Shaping a minibinder against a cyanobacterial SDR family oxidoreductase

The surface we will be looking at belongs to an SDR family oxidoreductase from Cyanophyceae. It is built mostly from the end of the chain, where a helix, a loop and a strand lead into the C-terminal tail.

Here is the target: MIIVTGASSGIGKEVARLLAENVDASNLVVISRTDPEIVNSEWIKCDLSDSSELKELISALKLKVNRLDFIVHCAGVMKSQSSSSLGVDDAIESFMVNTIAPLCITSALSRQLAKSRGVAVVISSIASKLDIPGESIYSATKSALDKGFETLSADLSRLGITFLKIHPVMIDTPMTRLLTDSQRAYMHQQRTTKAEPSALDLAQFIVELRECNHFATGSSIYFGGIRR

And here is the starting minibinder, 91 residues long: GDDDDDDDDDDDEERRRRGDRRLRRLLRRYAPYFVLVFPSPEAVEDFARRLGLRVTRGDGIYRLYFDDDDDDDDAVVLVLNDDDDDDLDLF

This is the structural model for those sequences.
């Protein structure tokens, strides 16, 4: 079985579409607030920022999933913020979606992942390692995701599960179109590779990780390339 | 642990070799897009050896080459993860 969160937009939608071309519909579960309209998939509606819905989702997945070959956490939110006005509710939502949901879902399905020697992928960000002007909450959520996923991968590494963190630079998606021109210029300058990746390039790479369970577990992959 | 794992590893070793060849092809295909972060020099050397890649070190970074004639622009770039929790020791 394969699970993709955040499947209704951005990277998650592209990943889910590519996977749906190559897997049986009974083997692909897509999780999003709105119908992603992915043919040959099972959609589970969930608002990952809602703790009751997240608990219900986790309970349902534990009953549904016997063997988990691949899980990709593509759900994420980036809230526009005034530098002097951080909203508590926006911060809570951001941590629920960007940090708590991927950690709790992966932990809850760790036995199913172990049965398949499966691959678990989180989409982090260069913001977890770099100061992005105006994005203190987003950066904090991705740093917390990195540390939490690193610790989880170390605790579970003997189960033969492959844990991977991907840190993409700015890629044109609905989320990054919310950035200001100065934020975009700053993030664009952080690239260290020659190639400028598209959302499709990243999605194709992620899909191929499904069969790369020999990757060094706990590795970080900076897609678009920055030096920390 | 049961030492039979060593004797029964022929099928597991073949699976590992297949996985390593797939990973090598993936890295080569996407090499223009990567920086990989590893925890230690030993991890870099083990990874490069496992995949049959030539490694060089310069300016605090490692480069993995797929062919002897590849230049630095064709290499996969690796850096060491130097953000361990030593921040607690700086207090």

The structures and binding effects I describe all came from computational prediction, and none was measured at the bench. A script chose the mutations, and each trial was built on the running best and compared with it. Mutations always refer to the binder, and every residue numbered above 100 is the target's.

Trial 1 made p.Gly19Tyr and p.Tyr33Asn, and in predicted binding the result was superior to the starting design, so both were kept. The start could not be placed reliably on the target. Now Tyr19, in the binder's first helix, lay against target Glu208, Glu211, Cys212 and His214, with a hydrogen bond to the Glu208 backbone. In a binder loop, Asn33 hydrogen-bonded to Thr193 and paired backbone to backbone with Gly224. Either mutation may have settled the pose.

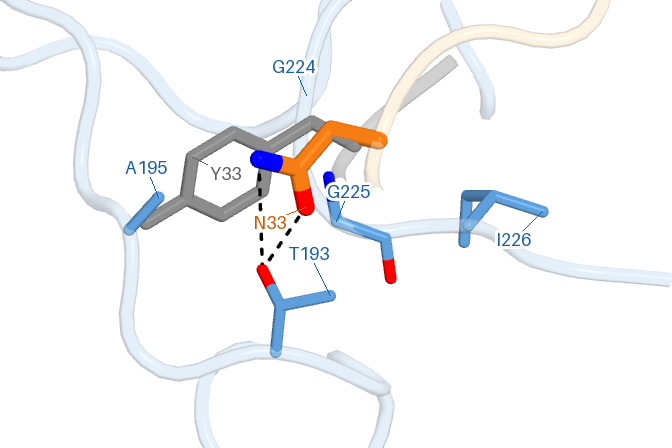
The p.Tyr33Asn site, with the old binder laid onto the new pose, the old side chain gray, the new one orange, and target residues including Thr193 and Gly224 blue. Only one of the repeated predictions is pictured each time, with dashes for its possible hydrogen bonds; the text follows the consensus of the predictions, so the two can differ.

With p.Pro32Asn, p.Phe34Ile and p.Phe47Gln in place in trial 2, modelled binding was stronger, and all three went forward. The pose shifted. Loop position 32 stayed peripheral, while Ile34, in the first strand, retained the hydrophobic contacts with target Phe205, Ile221 and Phe223. In the second helix, Phe47 had leaned on His214 and Phe215. Gln47 still met Phe215 and added hydrogen bonds to the backbone of His214 and Ala216, something an amide offers and a phenyl ring lacks.

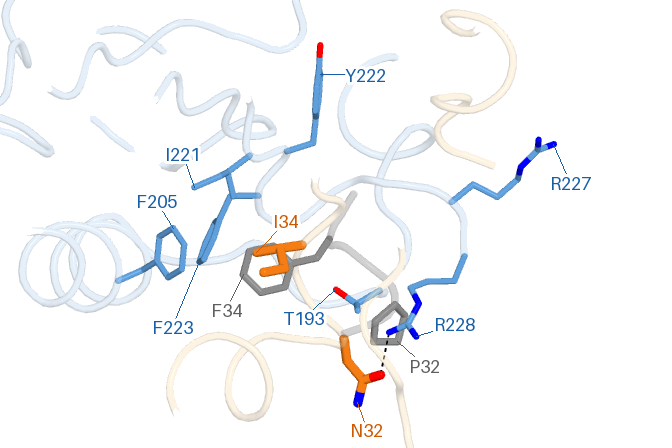
The p.Phe34Ile and p.Pro32Asn sites with target Thr193, Phe205, Ile221 and Phe223.

Trial 3 was the p.Arg16Ala and p.Val35Ile variant. The computed verdict was an improved binder, which became the running best. Ala16 gave up most of the arginine's contact with target His214, and in the shifted pose binder Asp20 hydrogen-bonded to that histidine. Ile35 preserved the backbone pairing with Tyr222, although the valine's contact with Ile226 was absent here. Neither mutation can be credited alone.

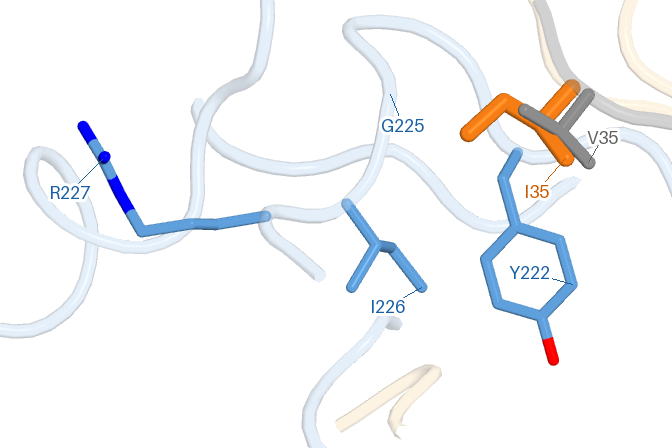
The p.Val35Ile site beside target Tyr222 and Ile226.

For p.Gly1Leu and p.Tyr30Leu in trial 4, the predicted binding outlook was strongly negative, and both were dropped. Position 1 had no lasting contact in either form. Tyr30, in the first helix, had spanned target Phe205 and Phe223, whereas leucine reached only Phe205. I would infer that bridging those rings called for the larger aromatic side chain.

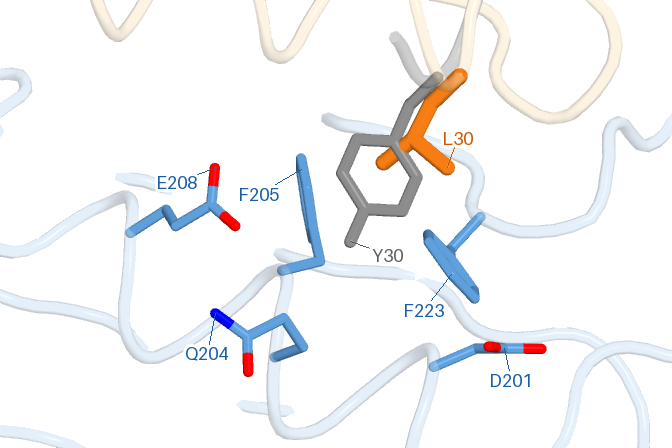
The p.Tyr30Leu site with target Phe205, Glu208 and Phe223.

In trial 5, p.Ala31Arg and p.Asp89Leu were predicted to make the binder superior to the running best, and were retained. Neither position held the target steadily before or after, though binder Phe38 gained contact with Ser219. The contacts do not really explain this gain.

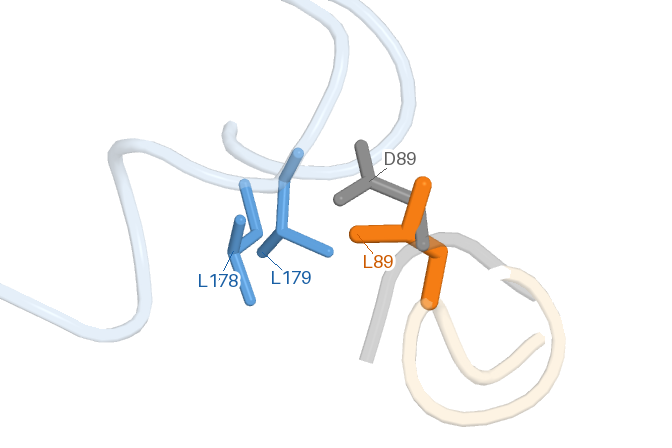
The p.Asp89Leu site with target Leu178 and Leu179, the old binder laid onto the new pose.

With p.Arg22Asp and p.Ile35Leu in trial 6, computed binding was weaker, so the running best stood. Arg22, in the first helix, had formed a salt bridge with target Glu211, and aspartate put a negative charge beside that acid instead. Leu35 kept the backbone bond to Tyr222 but lost a contact with Ile226 that Ile35 was by then making. Both repulsion and lost packing may have contributed.

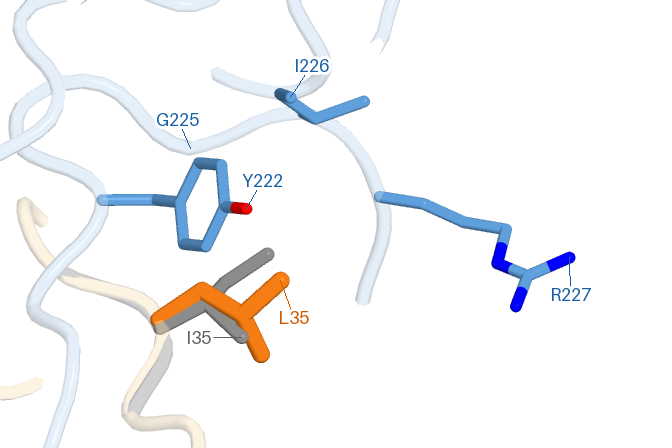
The p.Ile35Leu site beside target Tyr222 and Ile226.

Trial 7 brought p.Asp11Thr and p.Asp86Leu. The modelled verdict was an equivalent binder, and neither was adopted. Position 11 stayed out of the interface. Leu86, in the third helix, reached target Tyr222 where the aspartate had had no steady partner, but with no evident benefit.

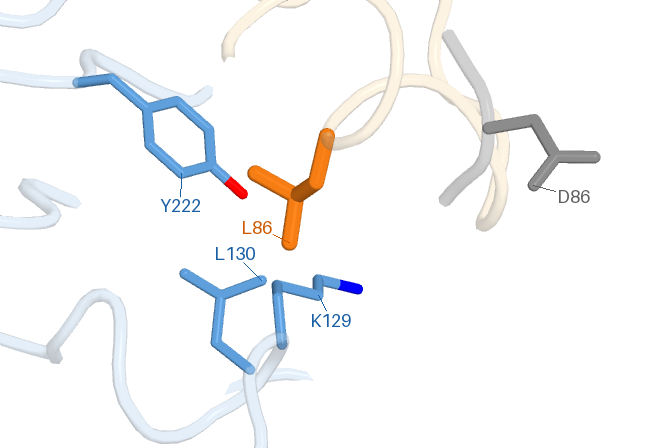
The p.Asp86Leu site with target Lys129, Leu130 and Tyr222, the old binder laid onto the new pose.

For p.Leu27Val and p.Leu90Met in trial 8, the computed outlook was much worse, and the pair was discarded. Leu27, in the first helix, had rested on target Phe215, and the shorter valine no longer did. The pose moved, binder Phe38 lost Ser219, and Met90 only grazed Arg227 and Arg228. Losing the hydrophobic contact at 27 seems the likelier cause.

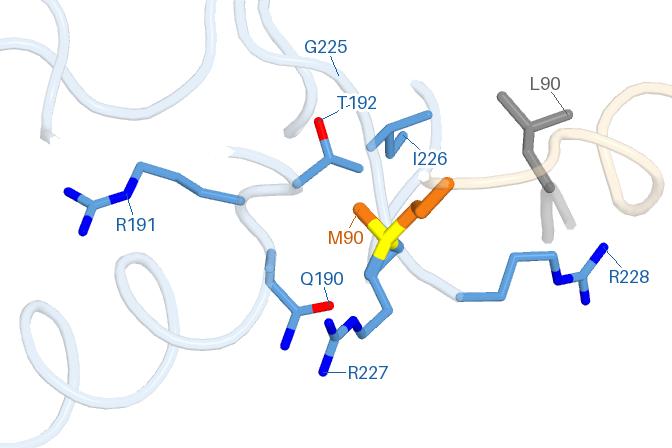
The p.Leu90Met site with target Arg227, Arg228 and their neighbours, the old binder laid onto the new pose.

In trial 9, p.Ala43Val, p.Leu78Val, p.Asp85Val and p.Phe91Gln gave a binder expected to be superior, and all four stayed. Val85, in the third helix, put a nonpolar group against target Tyr222, where aspartate had made no steady contact. Val43 brushed Ala216, position 78 remained uninvolved, and position 91 traded packing on Tyr186 for a faint contact with Arg227. As the pose shifted, binder Leu26 reached Cys212, and binder Asp82 met Lys129 and hydrogen-bonded to Tyr222. The gain may have been shared among these changes.

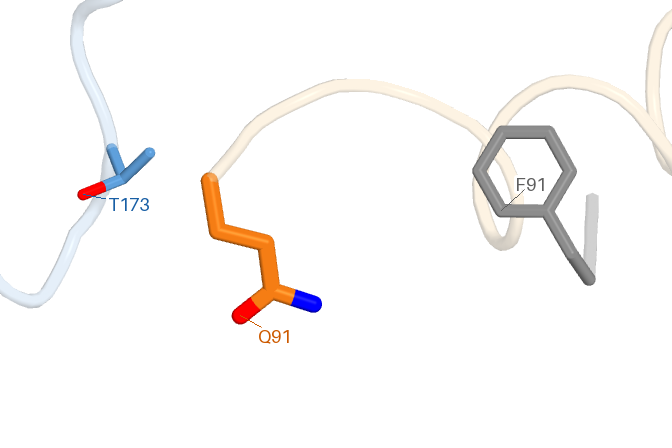
The p.Phe91Gln site with target Thr173, the old binder laid onto the new pose.

With p.Leu26Phe and p.Arg50Asn in trial 10, predicted binding was far weaker, and neither was kept. In the first helix, Phe26 added target Leu209 and Phe215 to the leucine's partners, Phe205, Glu208 and Cys212. Yet binder Asp20 lost its hydrogen bond to His214, Gln47 its bond to Ala216, and Ile34 its contact with Phe223. Asn50, in the second helix, also let go of His214. Perhaps the bulky ring gained its own contacts by wedging its neighbours away.

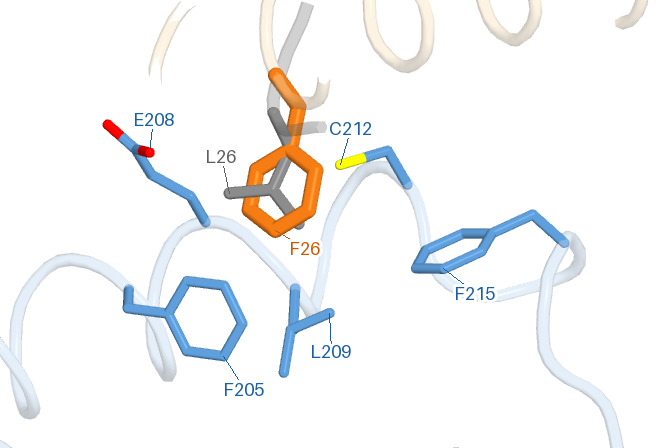
The p.Leu26Phe site among target Phe205, Glu208, Leu209, Cys212 and Phe215.

Trial 11 combined p.Val77Ile with p.Asp86Leu. The predicted verdict was an improved binder, and both were carried forward. Ile77, in the fourth strand, turned a glancing contact with target Arg228 into proper packing. Asp86 had by now come to lie on Leu130, and leucine extended this to Ile126 and Lys129, a largely nonpolar patch if we count the lysine's carbon chain. Binder Asp82 gained a salt bridge to Lys129, and Arg50 a hydrogen bond to His214. The same leucine had brought no gain in trial 7, so the intervening pose shift or the accompanying mutation may have mattered.

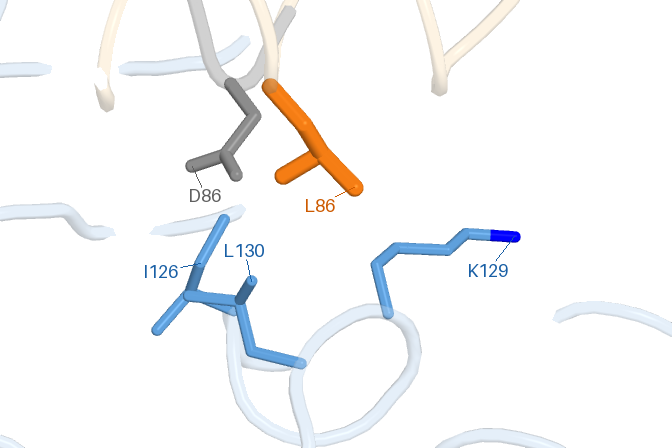
The p.Asp86Leu site with target Ile126, Lys129 and Leu130.

For p.Phe38Met and p.Gln91Leu in trial 12, the modelled outlook was neutral, leaving the running best unchanged. In the first strand, Met38 kept target Ala216 but lost the ring's contacts with Phe215 and Ser219. Leu91 exchanged one set of faint contacts for another. Binder Arg50 lost its hydrogen bond and Ile77 its packing, so the contacts alone do not explain the tie.

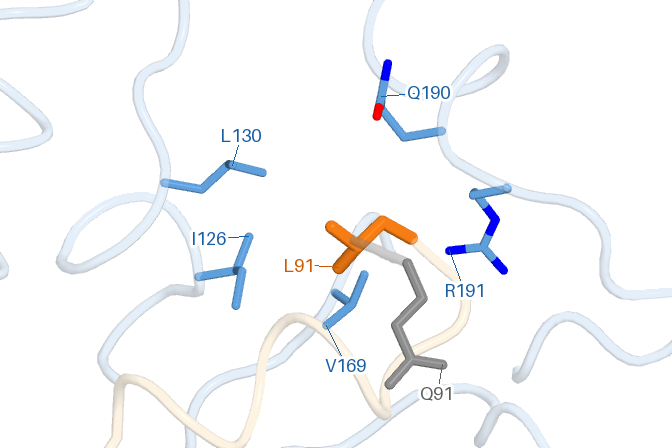
The p.Gln91Leu site with target Ile126, Leu130 and Val169, the old binder laid onto the new pose.

In trial 13, p.Ile35Asn, p.Ala75Asp and p.Gln91Met made the binder inferior in predicted binding, and were set aside. Asn35 kept both target Tyr222 and Ile226, loop residue Asp75 added a salt bridge to Arg228, and Met91 stayed marginal. Placing a polar amide against Ile226, or losing the bond from binder Arg50 to His214, may have outweighed the new charge pair.

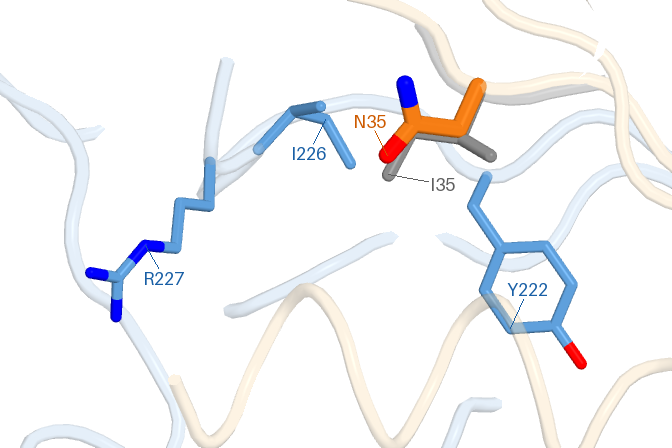
The p.Ile35Asn site with target Tyr222, Ile226 and Arg227.

With p.Tyr19Gly, p.Asp20Asn, p.Asn33Tyr and p.Arg50Asn in trial 14, computed binding was about the same, and the set was not adopted. Positions 19, 20 and 50 surrendered nearly all their hold around target His214. Tyr33 kept Phe223 and the backbone bond to Gly224, and added Pro197. Either that compensated, or the His214 contacts were worth little. The tie also points toward Phe26 as the trouble in trial 10, without proving it.

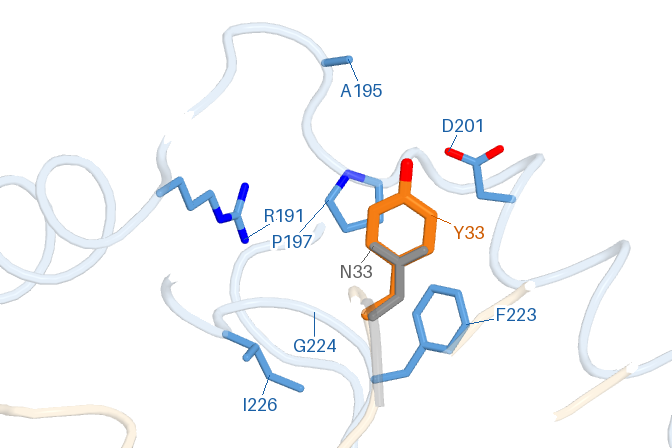
The p.Asn33Tyr site with target Pro197, Phe223 and Gly224.

Trial 15 was the p.Leu23His and p.Ile35Val variant. The modelled verdict was an impaired binder, and it was dropped. In the first helix, His23 kept target Cys212 and Phe215 but lost His214. Val35 had the same partners as isoleucine, and binder Leu89 gained Ile126. A polar ring may have suited the hydrophobic site at 23 poorly, though the smaller valine could share the blame.

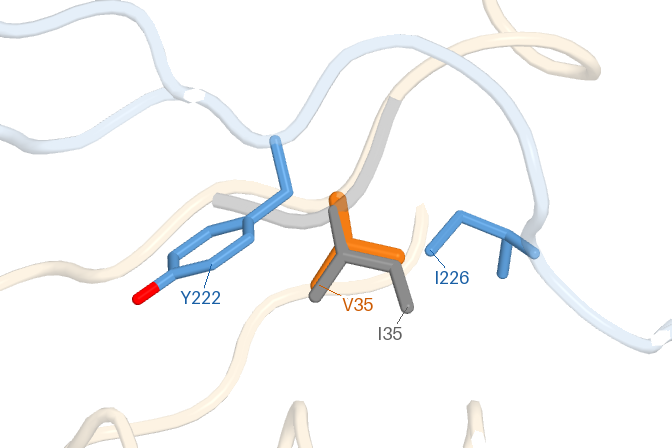
The p.Ile35Val site with target Tyr222 and Ile226.

The overall best was therefore the design from trial 11, predicted to bind far better than the start and with a confidently modelled interface.

Here is its sequence: GDDDDDDDDDDDEERARRYDRRLRRLLRRYRNNIILVFPSPEVVEDQARRLGLRVTRGDGIYRLYFDDDDDDDDAVIVVLNDDDVLDLLLQ

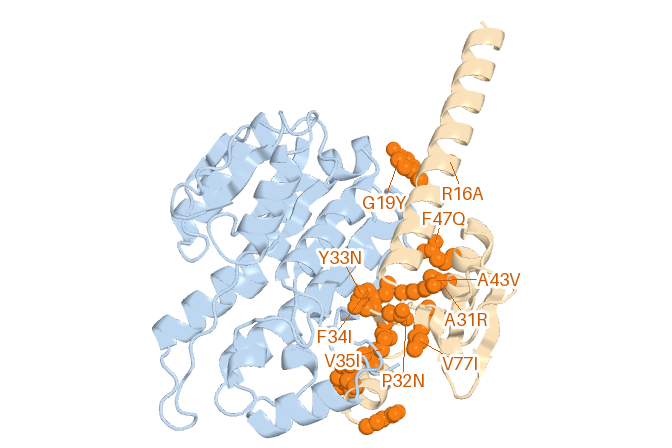
The whole final complex, with the target pale blue, the binder pale orange, and side chains that differ from the start as orange spheres.

So what did this target want? The predictions favored a hydrophobic core over target Phe205, Phe215, Ile221 and Phe223, supplied by binder leucines at 23, 26 and 27, an aromatic Tyr30, and Ile34 and Leu36. Alongside it, binder positions 35 and 37 paired their backbones with Tyr222 and Ser220, with isoleucine the best-supported choice at 35. Nonpolar Val85 and Leu86 covered Tyr222 and the patch around Leu130, while Ile77 lay on Arg228. The favored design also matched polar groups, with binder Gln47 on the target's loop backbone, Arg22 and Arg29 opposite Glu211 and Glu208, and Asp82 opposite Lys129.

Since mutations always came in groups, the cautions are inferences. The predictions argued against shrinking positions 27 or 30, enlarging 26, making 23 or 35 polar, and placing an acid at 22.